The target was an exported protein from Pectobacterium.

Target sequence: MKKAFVALCLGLCSLSVFAEKAPVRVQTRIASGNWYAGPYYPRISVTALTDSVVVKDIAVNRGNCQHLSKESWKPVRLRFGSSFETTFKSKNWGAACNVLEIIVETDQGIWEFQVE

Starting minibinder: DSAAEARERAIEEFVAIAERVIRRAGVDELDERIVERFHRELRPVGEARGLSLEDIRHLTVGVILEVVDERQFAAQ

A model of the two together, with the target as the first chain:
């Protein structure tokens, strides 16, 4: 048995500190101040918490909601404190998109957010 | 049964027309005046297809937002 087992133990202790912090913050809101009841077009705001991060994609409710402008979506590079906002809808026009889960894929890992 | 299919088709037709109308205008943001303008213009189109006023309203908002998002990402 080589020093590999000792290195794995030390690596596990070090890695646990890094796993707790996402490089982004996520906020949701209803896109419309109009008369519409219910969350047809939630807007999702992503803010960088590190010096630089690339947001590669956002998945809402495991794909049961989709980017409103799917064909126009492009990865977004954010500097610390910079934000962008994008809109989602149900896969079917006319159905609600009640945001429960947001997964943000970044160049620094994949991060899950639960909406309460 | 074709009732659900007829509704889906009516929504698809409405959205296609709304996309053409709103893209032609070139909206840059969502606000109440823009929503009221397009809702008024698109209301006869939706009613002719049996859509409720509520359906027409929120579909119109959705298409405005679609066009705004497209322009936002095209500018990046």
């Amino acid at each position: 048995m080589k020093k590999a087992f000792v290195a794995l133990c030390l690596g596990l202790c070090s890695l646990s500190v890094f796993a707790e912090k996402a490089p982004v913050r996520v906020q949701t809101r209803i896109a419309s101040g109009n008369w519409y009841a219910g969350p047809y077009y939630p807007r999702i705001s992503v803010t960088a918490l590190t010096d630089s991060v690339v947001v590669k994609d956002i998945a809402v409710n495991r794909g049961n909601c989709q980017h409103l402008s799917k064909e126009s979506w492009k990865p977004v590079r954010l500097r610390f404190g910079s934000s962008f906002e994008t809109t989602f809808k149900s896969k079917n026009w006319g159905a609600a998109c009640n945001v429960l889960e947001i997964i943000v894929e970044t160049d620094q890992g994949i991060w899950e957010f639960q909406v309460e | 049964d074709s009732a659900a299919e007829a509704r889906e088709r009516a929504i698809e037709e409405f959205v296609a027309i709304a996309e053409r109308v709103i893209r032609r205008a070139g909206v840059d943001e969502l606000d109440e005046r823009i929503v009221e303008r397009f809702h008024r213009e698109l209301r006869p189109v939706g009613e002719a297809r049996g859509l409720s006023l509520e359906d027409i309203r929120h579909l119109t908002v959705g298409v405005i937002l679609e066009v705004v998002d497209e322009r936002q990402f095209a500018a990046q």

All structures and effects on binding described here were computed, not measured.

Relative to the starting design, D69->N + E70->F was predicted to bind worse. Binder D69 had hydrogen-bonded to the side chain and backbone of target T87, and binder E70 had rested against target S72. Both replacements only grazed the target, the pose shifted, and binder F73 left target W73. Losing the bonds to T87 may have loosened this end of helix 3.

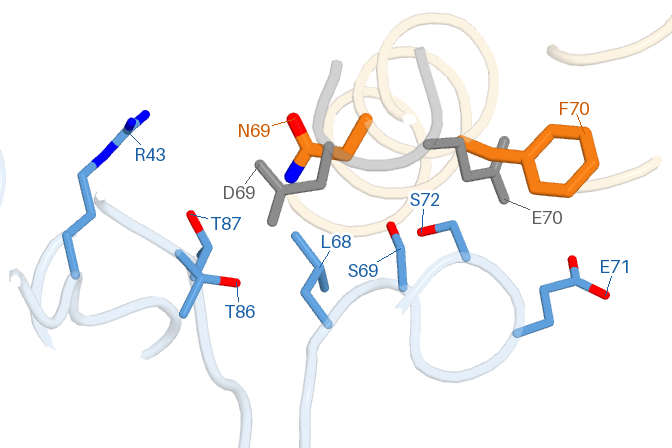
D69->N + E70->F, with old side chains in gray, new ones in orange, and target residues including S69, S72 and T87 in blue. Here and below, any dashes link polar atoms that lie close in one sampled model; the text goes by what most predictions agree on, which may be fewer bonds.

A10->G + L65->W + F73->L was a predicted improvement and became the working design. On helix 3, binder L65 had contacted only target Y41, whereas the broad ring of W65 also reached R43, L68 and T87. Binder L73 kept target S72 but gave up W73 and T86, binder D69 lost a hydrogen bond to T87, and position 10 had no steady contact. The tryptophan seemed the likeliest source of the gain, though it was not tested alone.

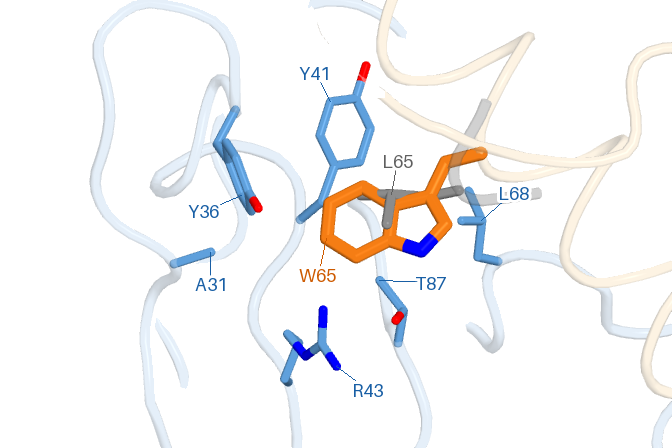
L65->W with target Y41, R43, L68 and T87.

D69->K + L73->F rendered the binder far less potent in the prediction. Binder D69 had been hydrogen-bonding to target S69, while lysine merely brushed S72, and binder E66 lost its backbone hydrogen bond with S69 too. The restored phenylalanine still lay against target S72 and K74, so the charge reversal near target R43 was the more plausible cause.

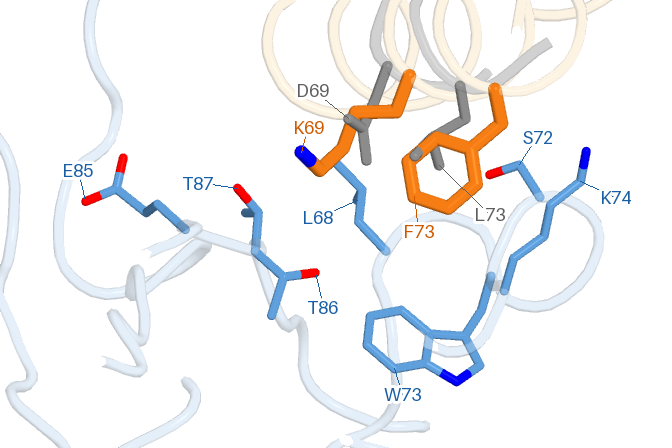
D69->K + L73->F with target S72, W73, K74 and T87.

E19->R + G62->E + D69->S made predicted binding much weaker, and the binder could not be placed reliably. Binder G62 had sat close to target Y41, L68 and W93, where a charged side chain might not fit. The variant also replaced the aspartate bonded to target S69 and reversed a helix 1 charge beside W93, so the cause remained unresolved.

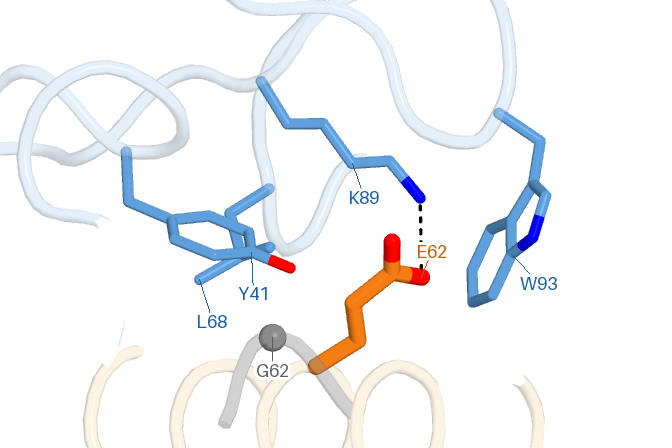
G62->E with target Y41, L68, K89 and W93.

Relative to the working design, L30->V + G62->S was expected to bind far worse. No dependable pose emerged. Binder L30, in a loop, had leaned on target W35, which the shorter valine might not reach. Alternatively, even serine may have been too large at position 62, where glycine's lack of a side chain would let the helix approach the target closely.

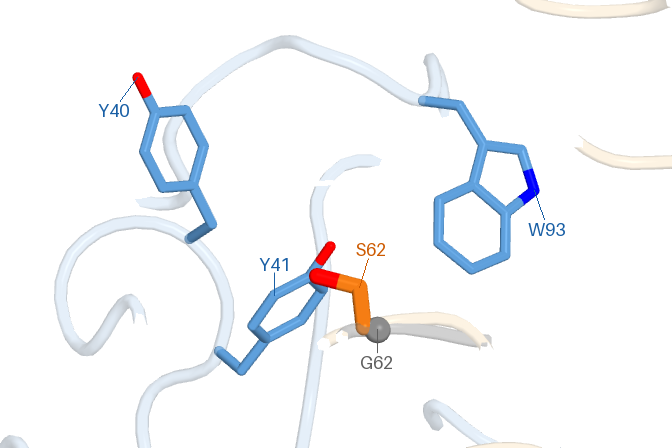
G62->S laid onto the earlier design's pose, with target Y40, Y41 and W93.

E19->Q + W65->R + E66->R was a severe predicted impairment, leaving the binding mode uncertain. Binder W65 had covered target Y41, R43, L68 and T87, and binder E66 had engaged L68 and S69, while E19 was peripheral. Adjacent arginines plausibly sacrificed aromatic packing and brought positive charge too near target R43.

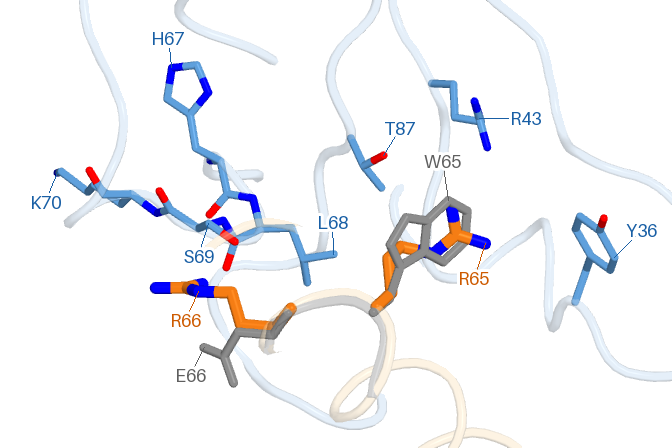
W65->R + E66->R laid onto the earlier design's pose, with target R43, L68, S69 and T87.

L30->F + D69->H + E70->Y rendered the modelled binder much less potent, with no trustworthy placement. Rings replaced the binder leucine against target W35, the aspartate bonded to target S69, and a glutamate skimming S69 and S72. Added bulk or lost negative charge beside this polar patch could have been responsible, as could crowding at W35.

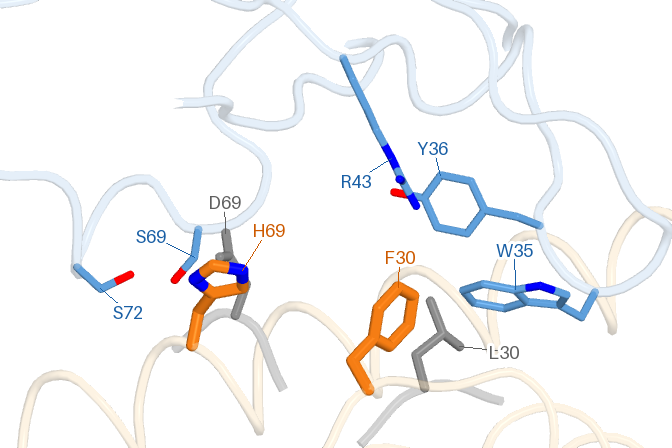
L30->F + D69->H with target W35, R43, S69 and S72.

D31->T + E54->M + R57->I made computed binding weaker. Binder R57 had lain against target W35 and hydrogen-bonded to the backbone of N34, whereas isoleucine only grazed Y36. Binder L30, E32 and V35 also came away from W35, and position 31 lost its light touch there. New packing of binder M54 on target Y36 and binder H58 on target A37 apparently did not compensate.

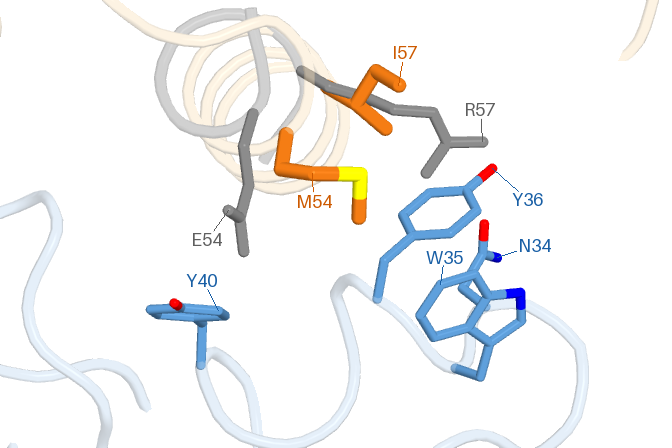
E54->M + R57->I with target N34, W35, Y36 and Y40.

Compared with the working design, R7->L + L59->I was predicted to bind far worse, and it yielded no reliable pose. Binder L59 had pressed against target W93, while binder R7 had only skirted G94. Isoleucine branches nearer the backbone than leucine and may have fitted poorly against the tryptophan, although an effect of losing R7 could not be excluded.

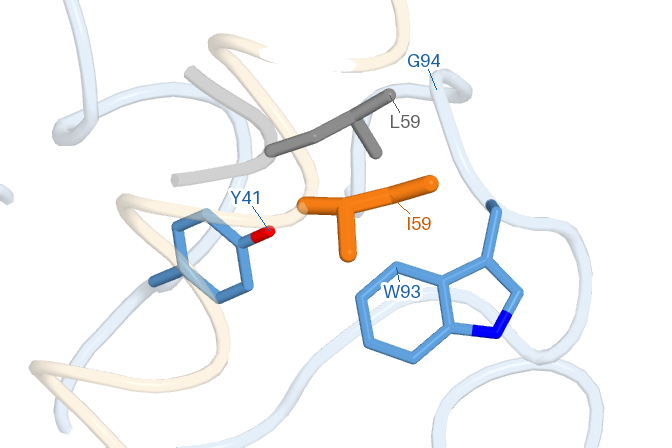
L59->I with target Y41, W93 and G94.

E19->I + L59->V was a large computed impairment. Valine still contacted target W93, but binder V63 no longer did, position 19 lost its faint contact there, and binder E66 lost its backbone hydrogen bond with target S69. As in the preceding variant, a beta-branched residue at 59 may have changed how helix 3 was seated.

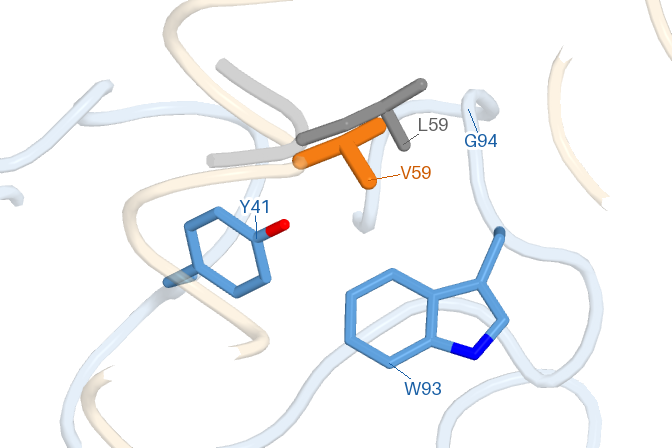
L59->V with target Y41, W93 and G94.

E8->Q + E36->R rendered the binder more potent in the prediction, and both mutations entered the working design. On helix 1, binder E8 had made no lasting contact, whereas Q8 hydrogen-bonded to the backbone of target W93. An amide can donate a hydrogen bond where a carboxylate cannot, which may explain the gain. Binder position 36, on helix 2, had no steady contact before or after, so any contribution from it was unexplained.

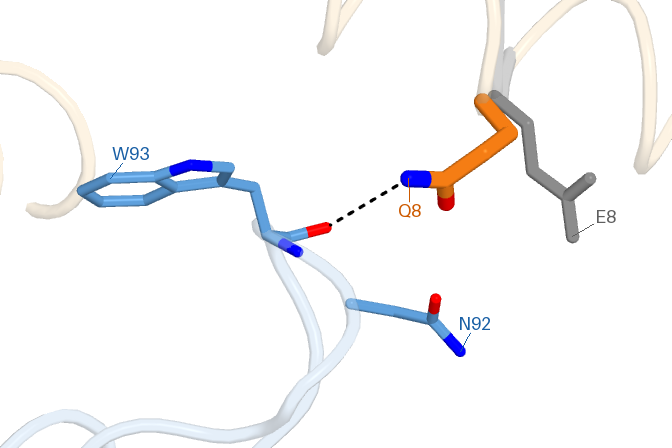
E8->Q with target N92 and W93.

E32->H + E54->L made predicted binding about the same and was not retained. Histidine took over binder E32's packing against target W35, and position 54 stayed out of steady contact. Elsewhere, binder H58 gained a hydrogen bond to target Y41, binder E66 met target S69, and binder D69 formed a salt bridge with target R43. These gains may have been offset as binder V61 and W65 left Y41, and W65 also left L68.

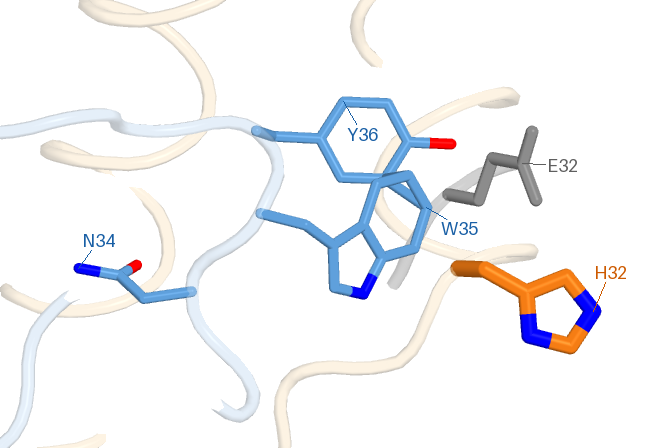
E32->H with target N34, W35 and Y36.

Relative to the working design, E32->N + E54->R was predicted to bind better, and it was carried forward. Binder N32 traded packing on target W35 for a light touch on N34, and R54 made no steady contact, so the benefit appeared indirect. As in the preceding variant, binder H58 bonded to target Y41 and binder D69 paired with target R43, while V61 and W65 shed the same packing. This time D69 also gained a hydrogen bond to target T86, which may have tipped the balance.

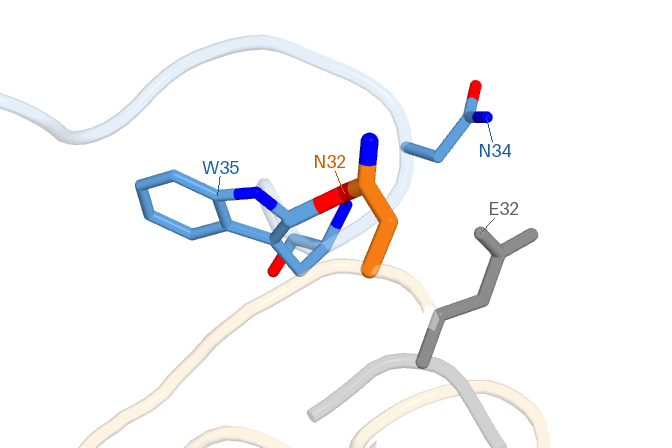
E32->N with target N34 and W35.

V15->I + R36->E + D69->L was a major predicted impairment, without a credible bound pose. Leucine could supply neither binder D69's salt bridge to target R43 nor its side-chain hydrogen bonds to T86 and T87. That was the most obvious chemical loss, but the variant also enlarged binder V15 against target W93 and undid the earlier charge change at binder position 36.

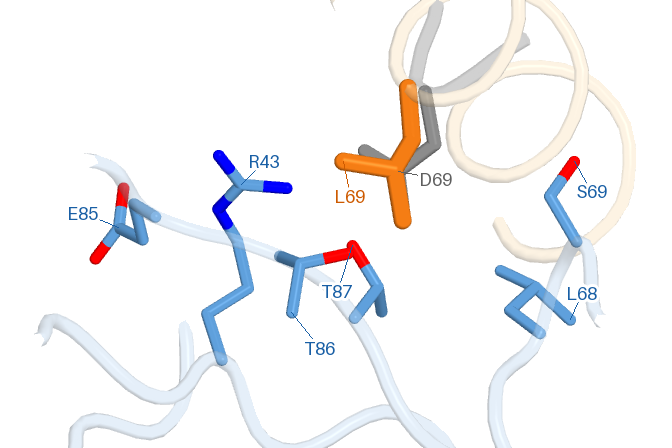
D69->L laid onto the earlier design's pose, with target R43, T86 and T87.

N32->E + L73->R rendered the modelled binder less potent. Binder E32 returned to target W35, and binder R73 kept target S72 and W73 but lacked leucine's backbone hydrogen bond with K74. Binder W65 regained target Y41 and L68, while H58 lost a hydrogen bond to Y41 and D69 lost its links to R43 and T86. This largely reversed the earlier rearrangement, suggesting that the polar network was worth more than the recovered packing.

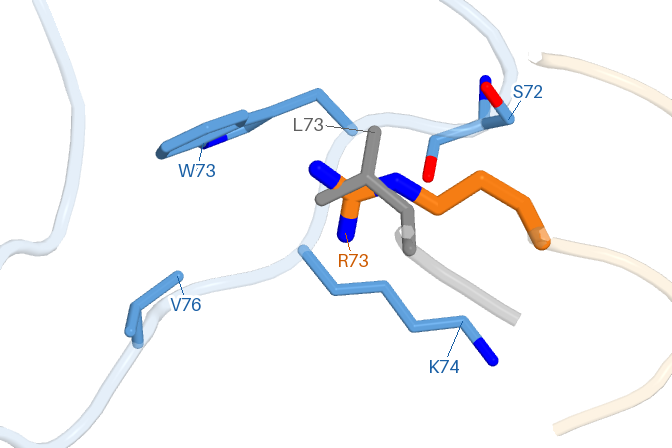
L73->R with target S72, W73, K74 and V76.

Q8->K + D69->T made predicted binding weaker. Binder Q8 by then only brushed target N92 and W93, and lysine brushed just N92. Threonine rested on target S69 in place of the aspartate's bonds to R43, T86 and T87, probably the main cost. Binder W65 recovered target Y41 and L68, but binder H58 lost a hydrogen bond to Y41, and binder L73 and Q76 left target W73 and V76, respectively.

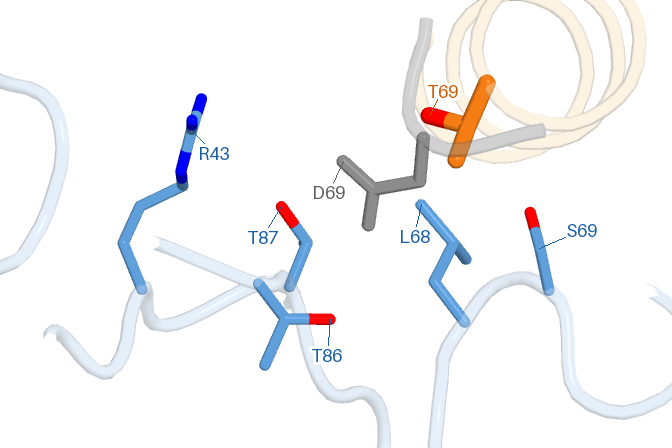
D69->T with target R43, S69, T86 and T87.

The best design was therefore the one reached with E32->N + E54->R. It carried E8->Q + A10->G + E32->N + E36->R + E54->R + L65->W + F73->L and was predicted to bind far better than the start, with a confidently modelled interface.

Final sequence: DSAAEARQRGIEEFVAIAERVIRRAGVDELDNRIVRRFHRELRPVGEARGLSLRDIRHLTVGVIWEVVDERQLAAQ

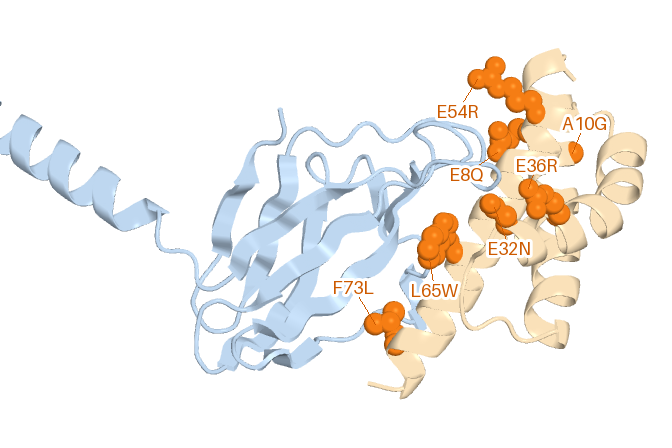
The whole final complex, with the target in pale blue, the binder in pale orange, and side chains that differ from the start as orange spheres.

The predictions favored an interface carried by binder helix 3. Target W93 was met by aliphatic side chains, L59 and V63, supported by I11 and V15 from helix 1. Binder H58 combined packing on target Y40 and G94 with hydrogen bonds to Y41, and binder V61 covered target A37. A large aromatic at binder position 65 suited target R43 and T87, binder E66 engaged target L68 and S69, and a short acidic side chain at binder position 69 linked target R43, T86 and T87. At the binder's end, L73 and Q76 lay along the target stretch from S72 to V76. Amides at binder positions 8 and 32 accompanied gains, each alongside a new arginine, while packing on target W35 was absent from the final interface.

The predictions argued against replacing binder D69, adding a side chain at G62, putting a beta-branched residue at 59, or placing arginines at 65 and 66. Every variant that replaced the peripheral binder E19 also fared far worse, though each altered a more central residue too. Because mutations always came in groups, these preferences remained inferences about individual positions.